# Substitutions in a nanobody against NrdH-redoxin

An aspartate on a strand of Auritidibacter NrdH-redoxin lies between a helical leucine and a patch of valines and isoleucine, where the starting nanobody rests its CDR1 loop. All structures and binding outcomes here are computed, and none has been measured.

Target: MSTDDCAPDTPPPVLQVLVKSGCHLCEEAIATAEQIAEEFHVDCGVIDASLRPDLAERFVEEIPVLFVDGLQRDFWRIDTVRLRALLSARRPSSDRPSIEAE

Starting binder: QVQLQESGGGLVQAGGSLRLSCAASGTTLRYNNVGWYRQAPGKEREFVAAISRKGRTEYADSVKGRFTISRDNAKNTVYLQMNSLKPEDTAVYYCAVSAFYRGDYNNPDYWGQGTQVTVSS

Co-folded model of the target and the binder:
């Protein structure tokens, strides 16, 4: 992607997982979040706590942390039933609303 | 403490090849987007290449087809293979990492010290 700035206000991913090095649960949390993100057609990002000392300090005992729309919703092991429920309520999967249904 | 150390620079004749390495400590490159940038004397630092956390690659137009970025997660190292070098590629090359998805290519948070690449005619 060009550094010529394709989009000045790229929105943050719907799902974000805060992780750290040496974290045994972090790979599972990333894999789970990515799988469900693909299922719901949303983006999933990873935040490396080593590059965000403010977040590392704030969440020191809870990494990995799952954020949905910037709010902490889970930590350590992701509850997939709850995450799917949150995403279902947020955005039904639809390519195009039916205009003809009026 | 996050540290990025570039290596592999040097003097090479036009048409030659170099492979740059960026070894990281204090962070896990697998979690991050990693980029290569360069700065020639008197010019602004410019984007060269990037590899996303998921392995997607991007290149500046001026290097497409000649440079290849890759990552070895087991060695926590990112590489830039530079082929068909031109005098215009002469610059200090930096690797950098970003904490955020996608926008991180444009505004990296942590930078290496740089390695000099000089391409003679």
């Amino acid at each position: 992607m060009s550094t010529d700035d394709c989009a000045p206000d790229t929105p943050p991913p719907v799902l974000q997982v805060l992780v750290k090095s040496g974290c045994h649960l972090c790979e599972e949390a990333i894999a789970t979040a990515e799988q469900i993100a693909e299922e719901f057609h949303v983006d999933c990002g990873v935040i490396d706590a080593s590059l965000r000392p403010d977040l590392a300090e704030r969440f020191v005992e809870e990494i990995p942390v799952l954020f949905v729309d910037g709010l902490q919703r889970d930590f350590w092991r992701i509850d997939t039933v709850r995450l799917r429920a949150l995403l279902s309520a947020r955005r039904p999967s639809s390519d195009r609303p039916s205009i003809e249904a009026e | 403490q996050v540290q990025l150390q570039e290596s592999g620079g040097g003097l090479v004749q036009a048409g030659g090849s170099l492979r740059l390495s960026c070894a990281a400590s204090g962070t896990t490159l697998r979690y991050n987007n990693v980029g290569w940038y360069r700065q020639a004397p008197g010019k602004e630092r410019e984007f060269v290449a990037a590899i996303s956390r998921k392995g997607r690659t991007e290149y500046a137009d001026s290097v497409k087809g000649r440079f290849t970025i890759s990552r070895d997660n087991a060695k926590n190292t990112v590489y830039l293979q530079m082929n068909s070098l031109k005098p215009e590629d002469t610059a200090v090359y930096y690797c950098a990492v970003s904490a955020f998805y996608r926008g991180d290519y444009n505004n990296p948070d942590y930078w290496g010290q740089g390695t000099q690449v000089t391409v003679s005619s």

Numbering is sequential along each chain and follows no antibody scheme. Each round alters the running best, initially the starting binder.

1. Binder V97 in CDR3 packs against target L51, while binder R102 has no steady partner. Is V97R/R102N predicted to bind more strongly than the running best? No, far more weakly. No reliable pose emerges. A long, charged arginine plausibly suits the leucine poorly, though this round cannot separate the substitutions.

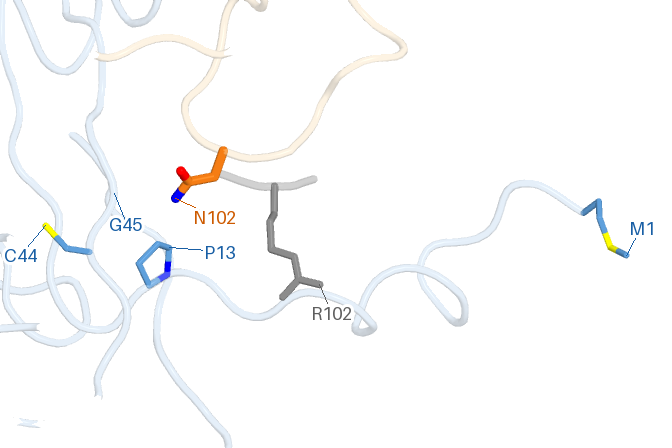
R102N near target M1, P13, C44 and G45, with the old side chain gray, the new one orange and target residues blue. Throughout, dashed lines are the polar contacts of just the one model drawn; the description keeps to bonds found in a majority of the models.

2. Binder G26 hydrogen-bonds through its backbone to target S50, binder Y110 leans on target L51, and binder N106 has no lasting contact. Is predicted binding worse or better with G26F/N106L/Y110G? Worse. The backbone bond survives, but the pose shifts and neither L106 nor G110 holds the target. Losing the tyrosine's packing may contribute, even though binder D109 now reaches the leucine.

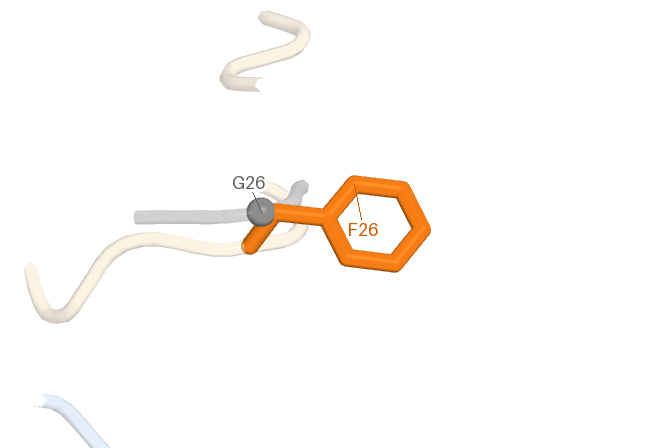
G26F, with no target residue close enough to draw.

3. Binder N32 in CDR1 hydrogen-bonds to target D48 and packs against both it and L51. What would you anticipate from N32V? A decline in predicted binding. The variant has no dependable pose. Valine cannot donate a side-chain hydrogen bond, which may leave the aspartate short of a partner.

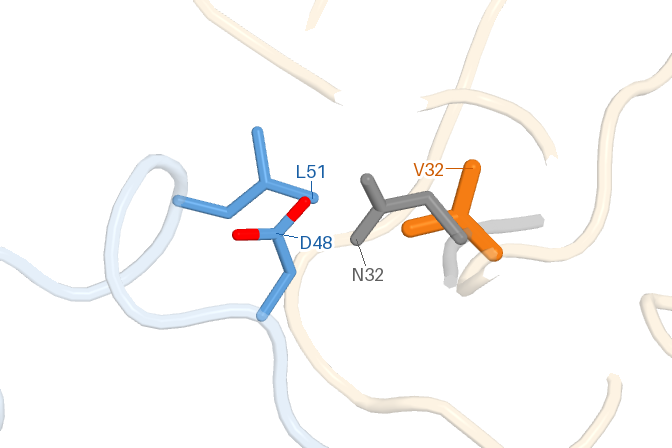
N32V beside target D48 and L51.

4. Binder Y31 in CDR1 covers target V19, I30, V46 and D48 and hydrogen-bonds to E27. Is Y31H expected to be a stronger binder? No, weaker. Its placement is uncertain, but histidine's smaller, more polar ring probably covers this largely hydrophobic patch less well.

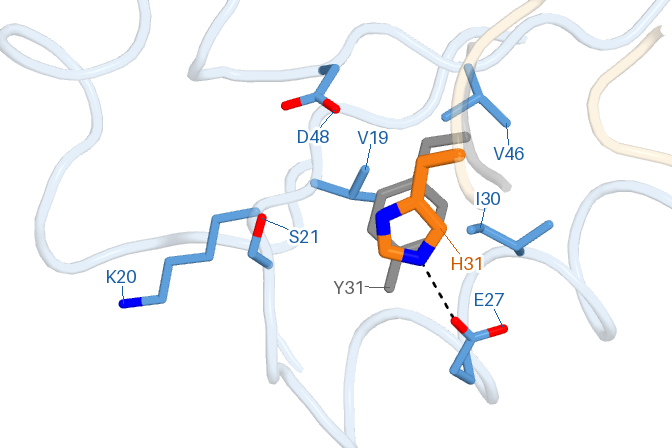
Y31H among target V19, E27, I30, V46 and D48.

5. Binder N32 still bridges target D48 and L51. Is modelled binding worse or better with N32L? Worse, again without a trustworthy pose. Leucine is close to asparagine in size and shape, so the missing polar amide is the likely problem.

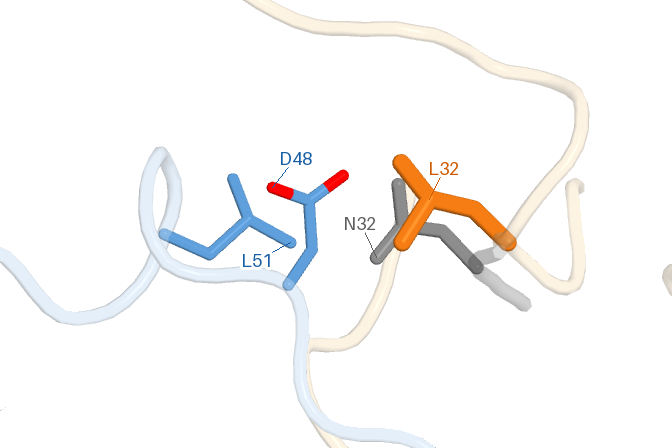
N32L beside target D48 and L51.

6. Binder Y31 covers the hydrophobic patch, E58 in CDR2 grazes target M1 and S2, and binder Y110 meets target L51. What would you expect from Y31E/E58S/Y110S? A steep decline in predicted binding, with no settled pose. Two packing rings vanish and a negative charge may land near target E27 and D48, but the blame cannot be apportioned.

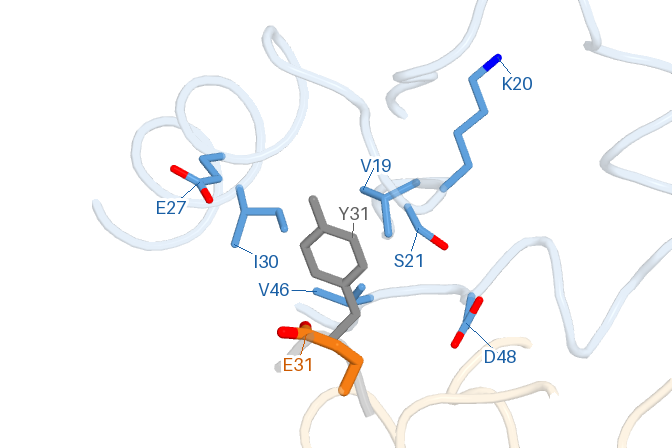
Y31E among target V19, E27, I30, V46 and D48.

7. Binder Y31 lies on the patch, bonded to target E27, and A99 in CDR3 packs against target L51. Is Y31W/A99S predicted to be stronger? Yes, stronger, and it becomes the running best. Binder W31 keeps the tyrosine's contacts and adds packing on target K20, S21 and E27, while binder S99 only brushes the leucine. The broader ring is the likelier cause, although it is not tested alone.

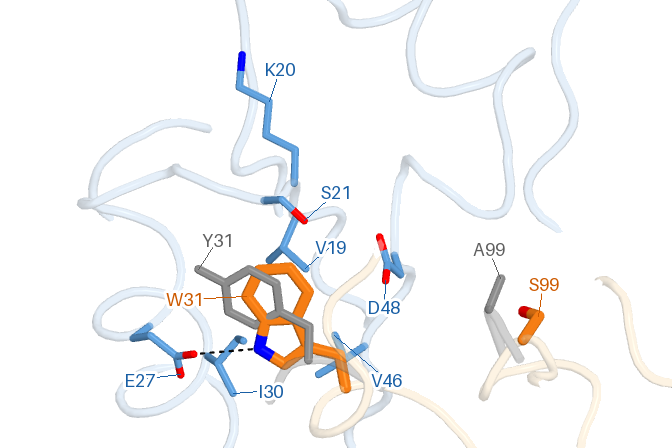
Y31W/A99S, with target V19, K20, S21, E27, I30, V46 and D48.

8. Binder N33 in CDR1 rests on target C6. In CDR3, Y101 skims several target residues, including Q16, I47 and R52, and G103 skims target C6 and A7. Is computed binding worse or better with N33R/Y101L/G103A? Better, and all three carry forward. Binder L101 packs on target E100, binder R33 grazes target D5, and binder A103 has no steady contact. Binder T28 also gains a backbone bond to target S21. Firmer seating may explain the gain, but no single substitution can claim it.

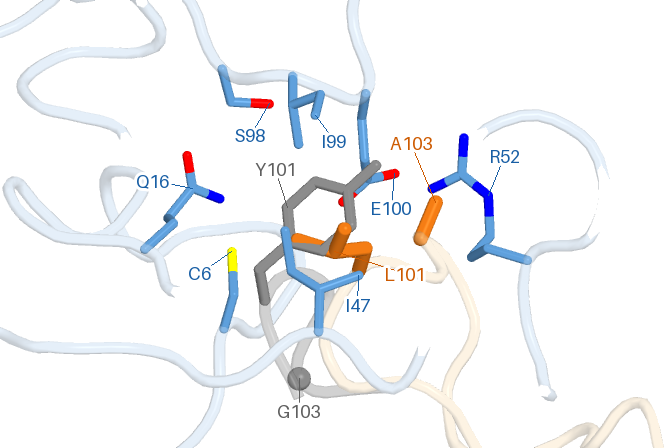
Y101L/G103A near target C6, Q16, I47, R52 and E100.

9. Binder R102 now lightly touches target C6 and E100. If you tried R102N alone, what would you anticipate? An improvement in predicted binding, and it is kept. The asparagine holds nothing steadily, so contacts do not explain the gain. The result points to V97R as the trouble in round 1, although the surrounding sequence has since changed.

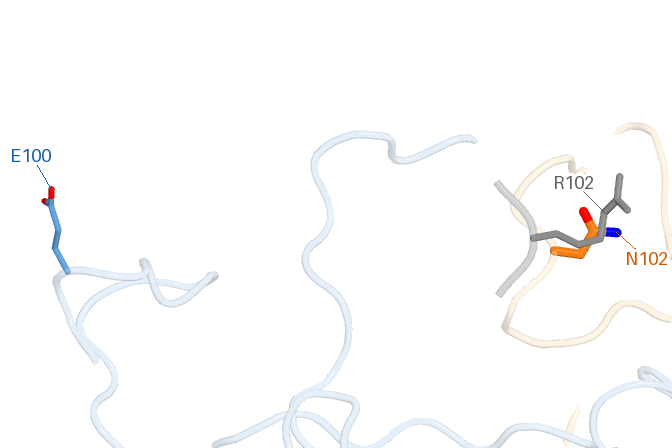
R102N near target E100.

10. Binder N32 engages target D48 and L51, while Y59 in CDR2 has no regular partner. Is N32Y/Y59K modelled as a stronger binder? No, much weaker. The tyrosine still bonds to the aspartate, but the pose shifts. Binder F100 gains packing on target Q16 and G45, while binder T28 and W31 lose target S21. The bulky ring may displace CDR1, though Y59K could also contribute.

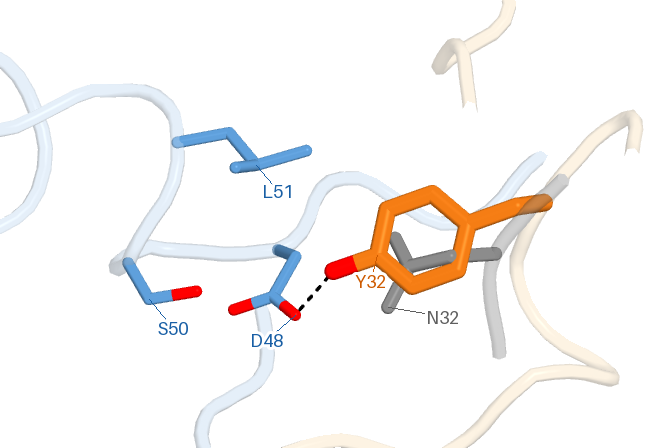
N32Y beside target D48, S50 and L51.

11. Binder K54 in CDR2 makes no steady target contact. Is predicted binding worse or better with K54R? Neither; it is about the same, and lysine stays. Arginine adds a hydrogen bond to the backbone of target C44, perhaps worth little because binder R53 already bonds there.

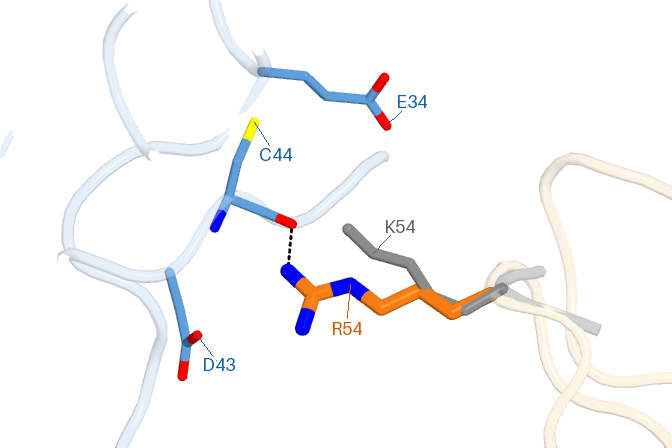
K54R near target E34, D43 and C44.

12. Binder W31 spans target V19, K20, S21, C26, E27, I30, V46 and D48. What would you anticipate from W31I? A large decline in predicted binding. Isoleucine reaches only target V46 and D48, and binder T28 loses its backbone bond to target S21. Hydrophobicity alone seems insufficient without a broad ring.

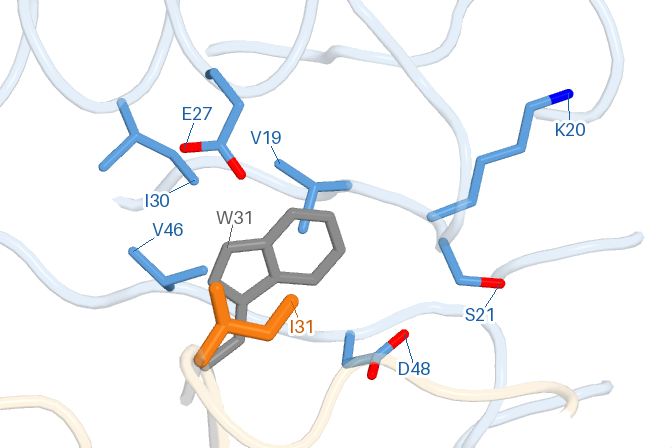
W31I among target V19, K20, S21, E27, I30, V46 and D48.

13. Binder R53 in CDR2 forms a salt bridge with target E34, bonds to the C44 backbone and packs on V46. Binder Y105 grazes target C6. Is R53M/Y105R predicted to be stronger? No, weaker. Methionine merely brushes target V46, the new arginine skims target T3 and D4, and binder W31 loses target C26 and E27. The missing salt bridge and backbone bond are plausible causes, though Y105R may share responsibility.

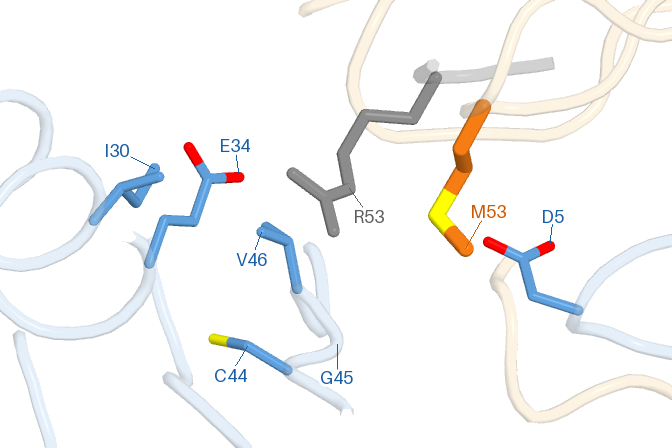
R53M near target I30, E34, C44, G45 and V46.

14. Binder N32 remains paired with target D48, next to L51. Is computed binding worse or better with N32R? Far worse, with no credible pose. Arginine could complement the aspartate's charge, but is probably too long. Together, the variants here suggest a need for both compactness and a hydrogen-bond donor.

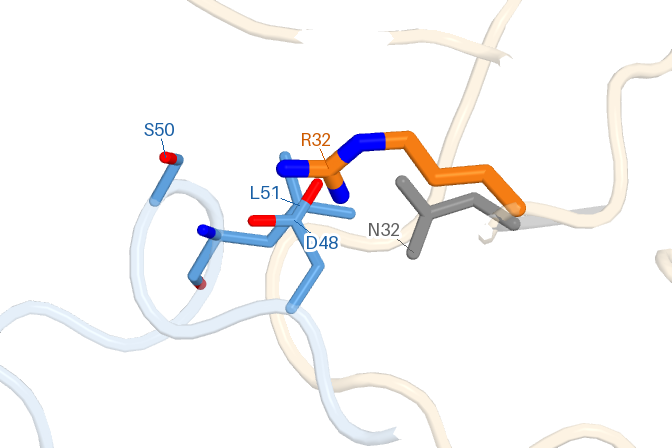
N32R laid onto the earlier design's pose, beside target D48, S50 and L51.

15. Binder F100 in CDR3 packs against target P13. What would you expect from F100T? An improvement in predicted binding, giving a new running best. Threonine hydrogen-bonds to the backbone of target V46, and binder T28 gains a backbone bond to target D48. A small hydroxyl side chain appears to suit this strand's exposed backbone better than a nonpolar ring.

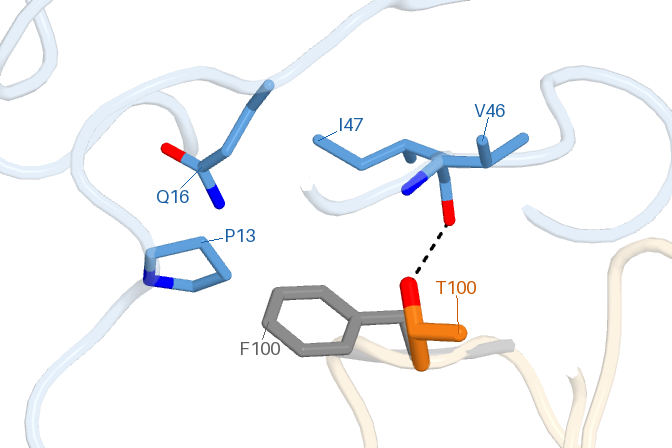
F100T near target P13, Q16, V46 and I47.

16. Binder S98 in CDR3 just brushes target L51. Is S98D predicted to bind more strongly? No, far more weakly. Aspartate touches the leucine just as lightly, but CDR1 contacts rearrange: binder T27 trades packing on target L51 for a bond to S50, and binder T28 loses its backbone bond to target S21. A negative charge may be costly beside the leucine on this acidic face.

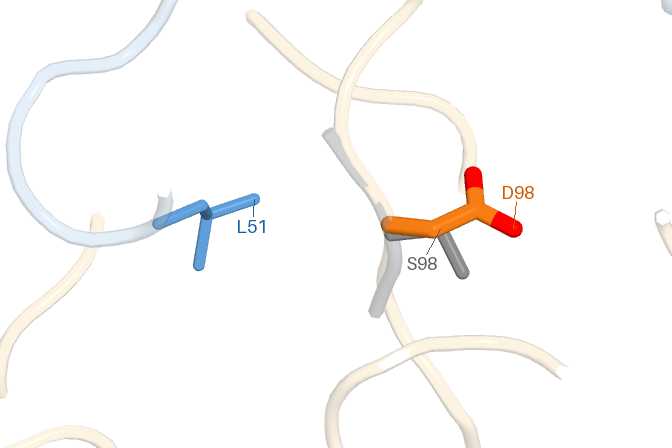
S98D beside target L51.

17. Binder W31 covers the hydrophobic patch, and binder R53 holds target E34, C44 and V46. Is modelled binding worse or better with W31V/R53M? Much worse. Valine meets only target V46 and D48, methionine meets only V46, and the bonds from binder G26 and T28 to target S50 and S21 disappear. Both substitutions probably cost something, in line with rounds 12 and 13.

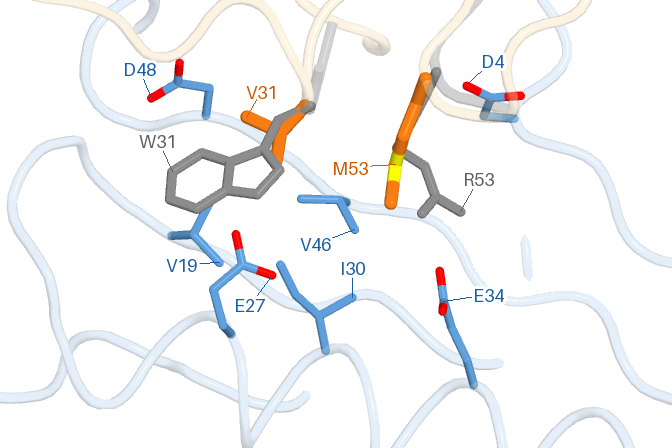
W31V/R53M among target V19, E27, I30, E34, V46 and D48.

The best design overall comes from round 15 and carries Y31W/N33R/A99S/F100T/Y101L/R102N/G103A. Its interface is modelled with confidence, and its predicted binding is far better than the start's.

Final binder: QVQLQESGGGLVQAGGSLRLSCAASGTTLRWNRVGWYRQAPGKEREFVAAISRKGRTEYADSVKGRFTISRDNAKNTVYLQMNSLKPEDTAVYYCAVSSTLNADYNNPDYWGQGTQVTVSS

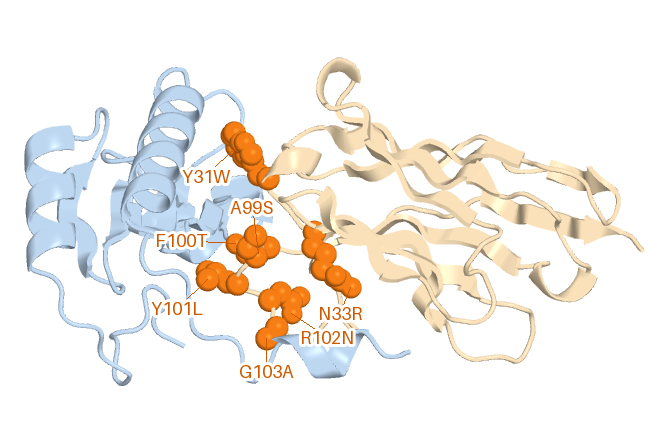
The final complex, with the target pale blue, the binder pale orange and side chains that differ from the start as orange spheres.

The predictions favor a binder anchored by CDR1, with a broad aromatic ring at position 31, preferably tryptophan, over target V19, I30 and V46, and a compact asparagine at 32 bonding to target D48. Binder G26, T27 and T28 add hydrogen bonds to target S50, D48 and S21, while binder R30 and R53 pair with target E27 and E34. Target L51 is surrounded by uncharged side chains, including binder V2, V97, S99 and Y110. In CDR3, threonine at 100 suits the backbone of target V46, and leucine at 101 packs on target I47 in the final model.

The predictions disfavor smaller side chains at binder position 31, nonpolar or bulky ones at 32, and aspartate at 98. On less direct evidence, they also argue against arginine at 97 and against giving up R53 or Y110.